A tyrosine on one of the target's helices marked the site that this nanobody was designed to recognize on a YopX family protein from Paenibacillus. Around it lay other aromatic and aliphatic side chains and a series of acidic residues.

Target sequence: MSREYKFRAWDGTEMYTPILADGKIYRCGRDFEDGNDAPHDNLMQYTGLKDKMGTGIYEGDILKVPDLYETPENTSMTYHNEIIRFSNCAFRLGNQLLCDYAEYVADECEVIGSKYTHPHLLKEGEGCSI

Starting nanobody: QVQLVESGGGLAKPGGSLRLSCVATGTIFAVLGEGWYRQAPGKDRELVAEINFSGRTNYADSVKGRFTISRDDAKNAVYLQMSDLKSEDTAVYYCNIISYSKKKSKREYYDYWGQGTRVTVSS

Predicted complex (target, then binder):
């Protein structure tokens, strides 16, 4: 089966679907025709996976992930956030290989934002792990 | 067939230290978390420490500040460093690993348990 190659880009204020040509990023067809590229926009690659709501998962997305263990202080369902990143030649859910968690992500996890639209969802140490 | 092998238990004096180890003898995919539980004679099994796949930890109040859970993914191992041991820590300690797998379109969480390692704290 062939992979689906999709990209998302961030222009500093909005997400958009870029036109990629000749190693350059264009925000729209008119910009492409006019040669007006966007070299500083942030490009994000589609992982090929969808969350439990059917939302496509991209590089930089933040997923809401259920906690598995109850604590004495916390008897209701709780969650933590994980970022999708690309490092060491692979997509990762936090520090783990995303491919090993594909079914778990599709069944139990939900995209709740991205590092660009919702930077406040990243706590110190969550988005900076290698 | 995956097996969890605990080691490092034994006899300790109050105030002493022990390091428990748990190594899986096989590959477990989609590990969601690892943990240590303990059971003293005549008591229910209780959670001691847990670490999820992202490295976040949680501890029982009775062991906070004394015990540390850690993981070595390269060795497929999880550890419990126990310090400042007390007689109340006497128990059989069990390693637990939770994974996710789907069977015939049914979601399933799988628990793997070790056979336990005994810790005895006495003067």
């Amino acid at each position: 089966m062939s992979r689906e190659y999709k990209f998302r880009a961030w222009d500093g204020t909005e997400m958009y679907t870029p036109i990629l040509a000749d190693g350059k990023i264009y925000r729209c067809g008119r910009d492409f025709e006019d040669g007006n590229d966007a070299p500083h926009d942030n490009l994000m690659q589609y992982t090929g996976l969808k969350d439990k709501m059917g939302t496509g998962i991209y590089e930089g997305d933040i997923l809401k992930v259920p906690d598995l263990y109850e604590t004495p202080e916390n008897t209701s369902m709780t969650y933590h956030n994980e970022i999708i990143r690309f490092s060491n030649c692979a997509f990762r859910l936090g520090n783990q290989l995303l491919c090993d968690y594909a079914e778990y992500v599709a069944d139990e996890c939900e995209v709740i934002g991205s590092k660009y639209t919702h930077p406040h969802l990243l706590k110190e140490g969550e988005g900076c792990s290698i | 067939q995956v097996q969890l092998v605990e080691s490092g238990g034994g006899l300790a004096k109050p105030g002493g230290s022990l390091r428990l180890s748990c190594v899986a003898t096989g590959t477990i995919f989609a590990v969601l978390g690892e943990g240590w539980y303990r059971q003293a004679p005549g008591k229910d099994r209780e959670l001691v420490a847990e670490i999820n796949f992202s490295g976040r930890t949680n501890y029982a109040d009775s062991v906070k500040g004394r015990f540390t859970i850690s993981r070595d993914d390269a060795k497929n191992a999880v550890y419990l460093q126990m310090s400042d041991l007390k007689s109340e820590d006497t128990a059989v300690y069990y390693c637990n690993i939770i994974s996710y797998s789907k069977k015939k379109s049914k979601r399933e969480y799988y628990d793997y348990w070790g056979q336990g390692t005994r810790v005895t704290v006495s003067s």

All complexes were predicted, and each mutation's effect was computed from them rather than measured. Numbering runs sequentially along each chain and follows no antibody scheme.

The tyrosine, target Tyr101, met the binder's Ala30, Val31 and Leu32 from the first binding loop, CDR1, and Phe53 from CDR2. In CDR3, Tyr100, Lys102, Arg107 and Tyr109 faced the target's helical stretch from Glu103 to Glu108. Each mutant was made from the template, meaning the best design so far.

The first mutant combined Leu32→Val with Tyr100→Leu, and the modelled interface deteriorated sharply. Leu32 had rested against target Leu68, Tyr101 and Tyr104, while Tyr100 had lain along target Glu103, Tyr104 and Asp107, hydrogen-bonding to the aspartate. No reliable binding arrangement emerged. Valine's shorter reach or the loss of the phenol could have been responsible.

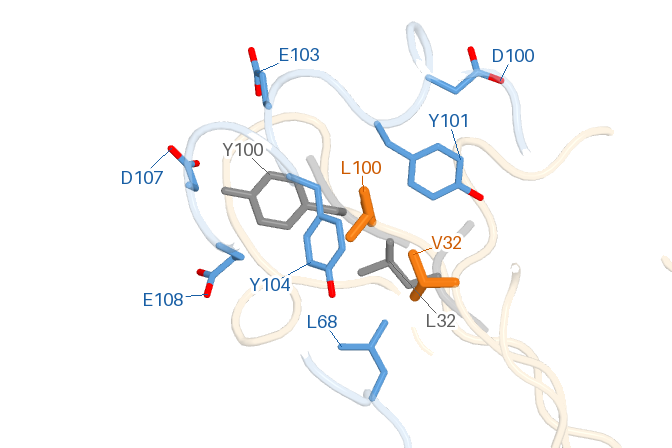
Leu32→Val and Tyr100→Leu near target Leu68, Tyr101, Tyr104 and Asp107, with old side chains gray, new ones orange and target residues blue. The close-ups each come from a single predicted structure, whose polar contacts are dashed; the text goes by what most predictions agree on, which may be fewer bonds.

Pairing Tyr100→Leu with Tyr109→Phe also caused a severe deterioration, and the nanobody's position was again uncertain. Phenylalanine lacks the hydroxyl that presumably bonded Tyr109 to target Glu108. Suspicion fell on the mutation shared with the previous mutant, although it had not been tested alone.

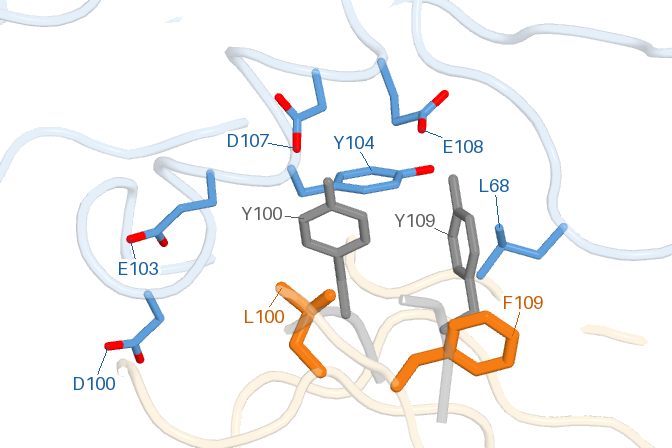
Tyr100→Leu and Tyr109→Phe beside target Glu103, Tyr104, Asp107 and Glu108.

With Ser54→Thr and Lys102→Arg, the modelled interface improved, and this mutant became the template. Threonine kept serine's hydrogen bond to target Glu82, packed against that residue and added a bond to target His80. Arginine preserved the salt bridge to target Asp107, though a backbone hydrogen bond to target Glu103 lapsed. Nearby, binder Phe53 exchanged contact with target Glu82 for Tyr104. Retaining each side chain's chemistry while enlarging it may have tightened the fit.

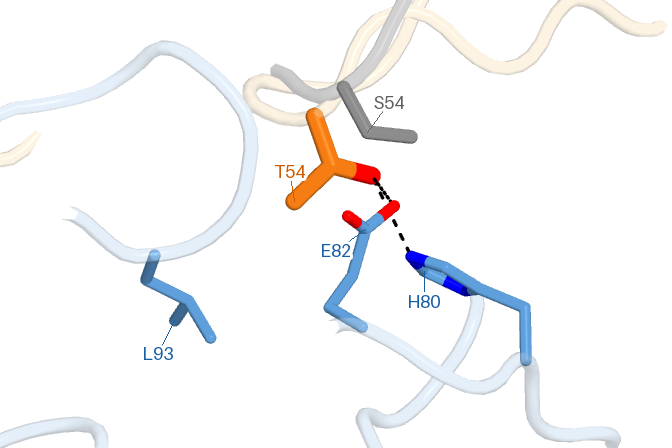
Ser54→Thr with target His80, Glu82 and Leu93.

A steep deterioration followed Glu50→Asp, Asn58→Glu and Tyr100→Val. Glu50 had leaned on target Tyr69, whereas Asn58 had only grazed target Thr71. The mutant gave no trustworthy complex to inspect, but valine could supply neither the ring nor the hydroxyl of Tyr100, and the shorter side chain at 50 or the new charge at 58 may have added to the cost.

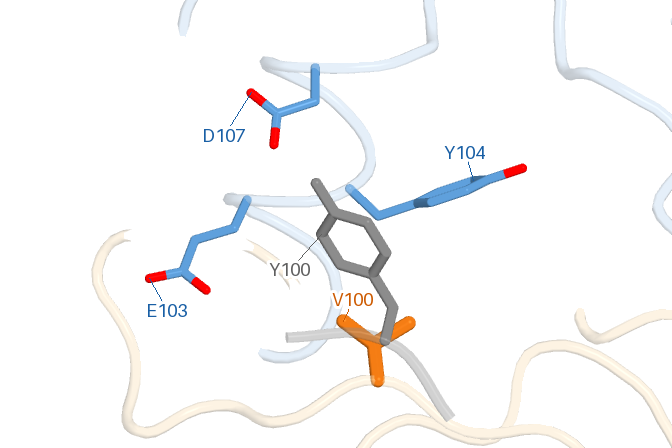
Tyr100→Val opposite target Glu103, Tyr104 and Asp107.

Phe53→Asn and Arg56→Thr together made the modelled interface deteriorate greatly, leaving the docking unresolved. Phe53 had nestled among target Val65, Leu93, Gln96, Tyr101 and Tyr104, and Arg56 had rested on target His80. A small polar amide was probably a poor substitute for a ring in that largely nonpolar hollow, though shortening residue 56 may also have mattered.

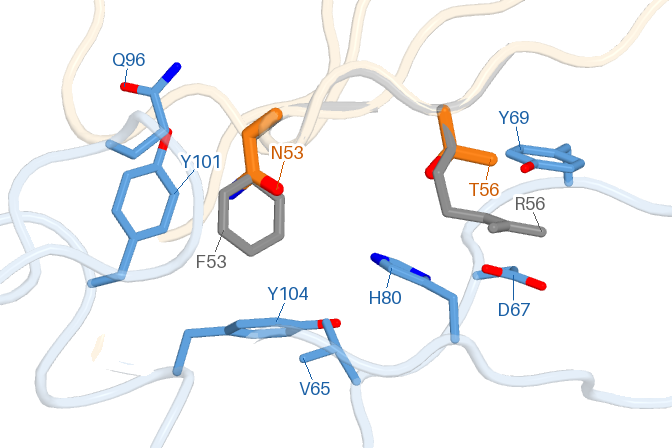
Phe53→Asn and Arg56→Thr, laid onto the template's pose, with target Val65, His80, Gln96, Tyr101 and Tyr104.

The next mutant carried Asn52→Asp and Gly55→Asp; the modelled interface improved, and both were kept. Asn52 had merely brushed target Asp67 and His80, but aspartate settled against target Tyr69, while Asp55 just reached target Asn95. Binder Ile98 gained contact with target Leu68 and Arg102 recovered the backbone bond to target Glu103, although Thr54 lost its bond to target Glu82. Neither new carboxylate formed a salt bridge, so the benefit may have come from a subtle reseating of the loops.

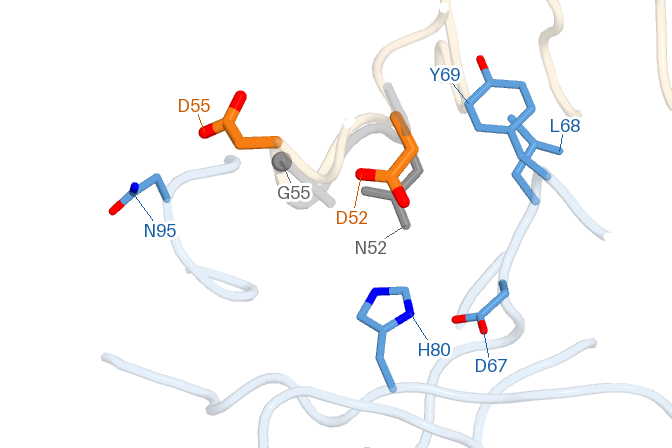
Asn52→Asp and Gly55→Asp near target Asp67, Tyr69, His80 and Asn95.

Glu34→Met with Tyr109→Thr left the modelled interface essentially unchanged, and the template stood. Residue 34 gave up a backbone hydrogen bond with target Tyr69, and residue 109 let go of target Tyr104 and Glu108. Meanwhile Thr54 bonded again to target Glu82, and Tyr100 reached target Glu108. The lost contacts were apparently dispensable or compensated.

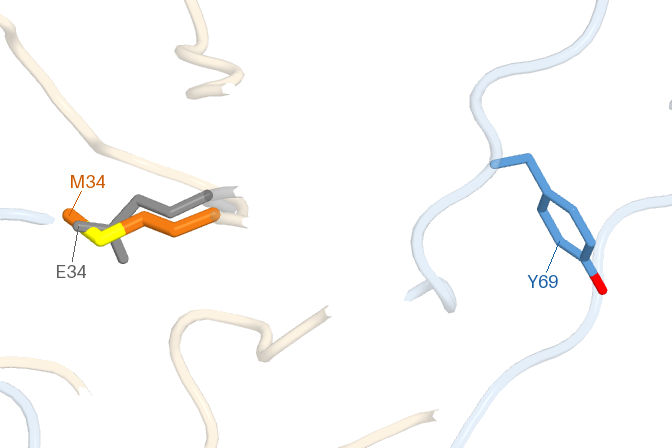
Glu34→Met beside target Tyr69.

When Asp52→Asn accompanied Phe53→Arg, the modelled interface deteriorated drastically. Arg53 formed a salt bridge with target Glu82 and bonded to the backbone of target Leu93, but lacked the ring's contacts with target Val65 and Tyr104. Binder residues 34 and 52 released target Tyr69, and residues 54 and 56 lost interactions with target His80. A new ion pair evidently could not repay these combined losses.

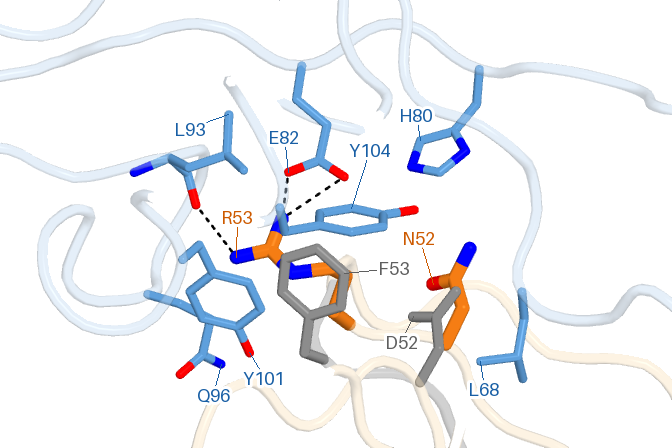
Phe53→Arg and Asp52→Asn among target His80, Glu82, Leu93, Tyr101 and Tyr104.

Ala30→Tyr, Arg56→Asn and Ile98→Leu brought a deterioration. Residue 30 moved from target Tyr101 to Asp100, and a salt bridge that Arg56 had by now formed with target Asp67 became a hydrogen bond. Leu98 still touched target Leu68. Residues 52 and 54 gained hydrogen bonds, but backbone bonds involving binder residues 34, 53 and 102 disappeared, suggesting a poorer fit across the loops.

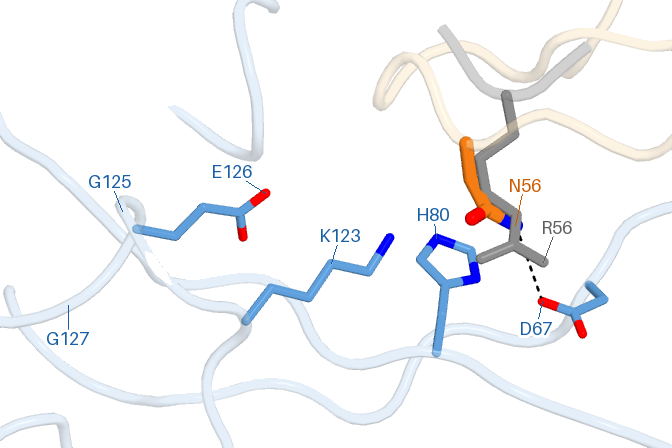
Arg56→Asn with target Asp67 and His80.

After Tyr100→Lys and Arg102→Trp, the modelled interface deteriorated heavily. Lysine paired with target Asp107 and Glu108 but no longer lay against Glu103. Tryptophan did touch target Glu103, yet forfeited the backbone bond to it and the salt bridge to Asp107. The pair still offered a ring and a positive charge, so their placement seemed to matter.

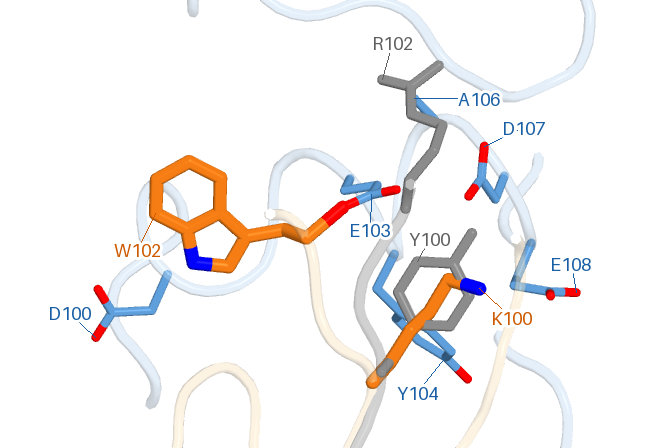
Tyr100→Lys and Arg102→Trp along target Glu103, Tyr104, Asp107 and Glu108.

The mutant bearing Arg56→Ala and Tyr109→His also showed a deterioration. Alanine could not pair with target Asp67 and scarcely reached His80, while histidine held neither target Tyr104 nor Glu108. The nanobody shifted, and Arg102 lost its bonds to target Glu103 and Asp107, so part of the damage may have been indirect.

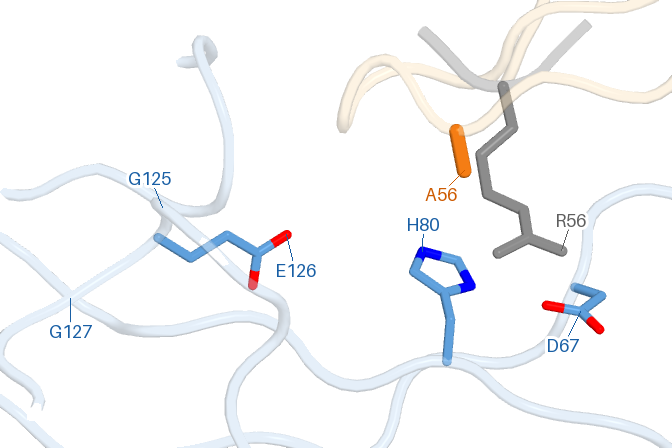
Arg56→Ala near target Asp67 and His80.

Introducing Phe53→Val and Ile98→Trp made the modelled interface deteriorate severely, with no dependable placement of the nanobody. Valine, though nonpolar, was perhaps too short to span the hollow that Phe53 had filled. Equally, tryptophan may have crowded target Leu68 where isoleucine had fitted.

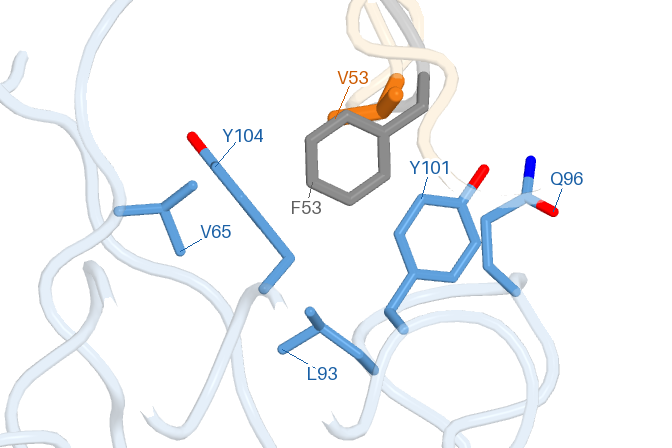
Phe53→Val, superimposed on the template's pose, amid target Val65, Leu93, Gln96, Tyr101 and Tyr104.

Leu32→Ser, Asp52→Asn and Tyr100→Phe produced another large deterioration and an ill-defined complex. Serine removed the nonpolar bulk that had met target Leu68, Tyr101 and Tyr104, asparagine reversed an adopted mutation, and phenylalanine had no hydroxyl to offer target Asp107. Their effects could not be separated.

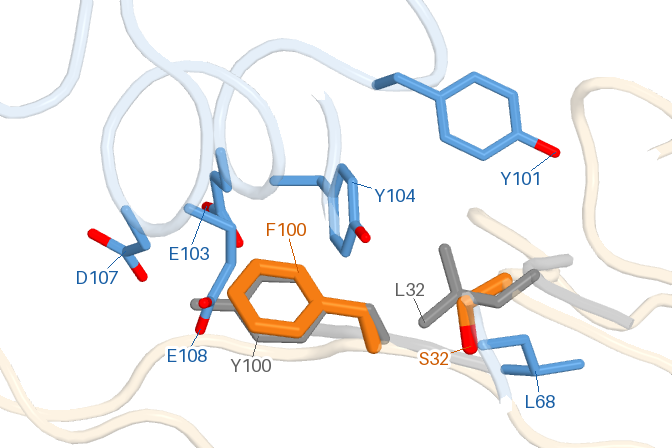
Leu32→Ser and Tyr100→Phe facing target Leu68, Tyr101, Tyr104 and Asp107.

With Phe29→Pro, Val31→Pro and Tyr110→Thr, the modelled interface improved, giving a new template. The contacts did not explain why. Residues 29 and 110 made no persistent contact before or after, Pro31 kept the backbone bond to target Tyr101, and Phe53 lost its backbone bond to target Gln96. Proline restricts backbone rotation and may have steadied CDR1.

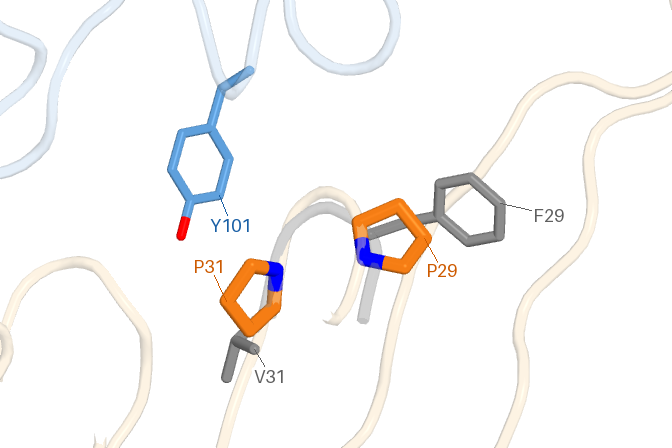
Phe29→Pro and Val31→Pro with target Tyr101.

Asp52→Ser and Ile98→Lys improved the modelled interface and were carried forward. Ser52 sat against target Leu68, whereas aspartate had by then only skimmed target Tyr69 and His80. Lys98 retained contact with target Leu68 and extended to Tyr69 and Glu70, and binder Tyr109 and Asp111 also engaged that tyrosine. Binder Glu50 moved from target Tyr69 to Leu68, which Leu32 left, and Arg56 lost its salt bridge. Removing an acid and adding a long basic side chain plausibly suited this acidic loop, although Lys98 formed no salt bridge.

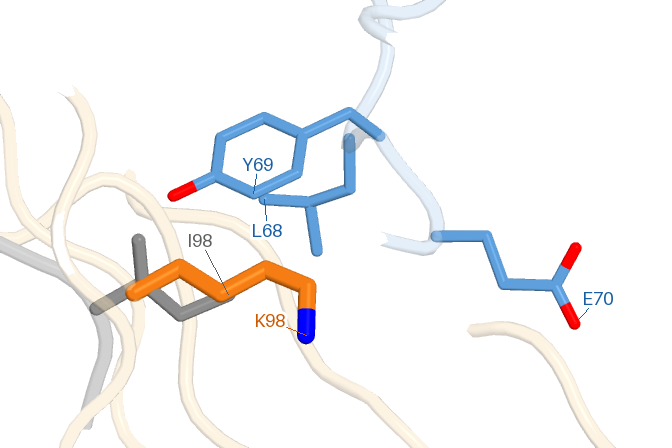
Ile98→Lys against target Leu68, Tyr69 and Glu70.

That mutant was the best overall, with a confidently predicted interface greatly improved over the start. It carried Phe29→Pro, Val31→Pro, Asn52→Ser (by way of aspartate), Ser54→Thr, Gly55→Asp, Ile98→Lys, Lys102→Arg and Tyr110→Thr.

Final nanobody: QVQLVESGGGLAKPGGSLRLSCVATGTIPAPLGEGWYRQAPGKDRELVAEISFTDRTNYADSVKGRFTISRDDAKNAVYLQMSDLKSEDTAVYYCNIKSYSRKKSKREYTDYWGQGTRVTVSS

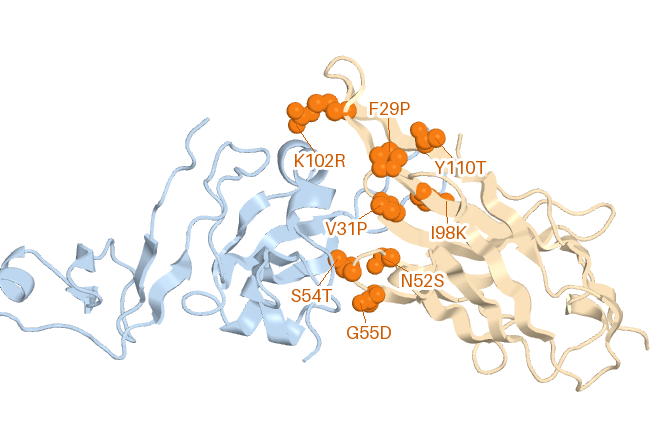
The final complex, with the target pale blue, the binder pale orange and side chains that differ from the start as orange spheres.

The predictions favored a binder that gathered nonpolar surface around target Tyr101 and Tyr104: phenylalanine at 53 in the hollow, leucine at 32 against both rings, and tyrosine at 100, which also bonded to target Asp107. Around this core they favored arginines at 102 and 107 facing the target's helical acids, lysine at 98 along its Leu68–Glu70 loop, and threonine at 54 and arginine at 56 by its His80. Serine at 52, aspartate at 55 and prolines in CDR1 accompanied improvements. Because mutations always came in groups, each preference remained an inference.

The changes to avoid, on these predictions, were smaller or charged replacements for Phe53, any tested substitute for Tyr100, and shortening of Leu32 or Arg56, all of which occurred only in mutants that deteriorated. Even on this acidic site, mutants that traded a core aromatic ring for new salt bridges fared far worse.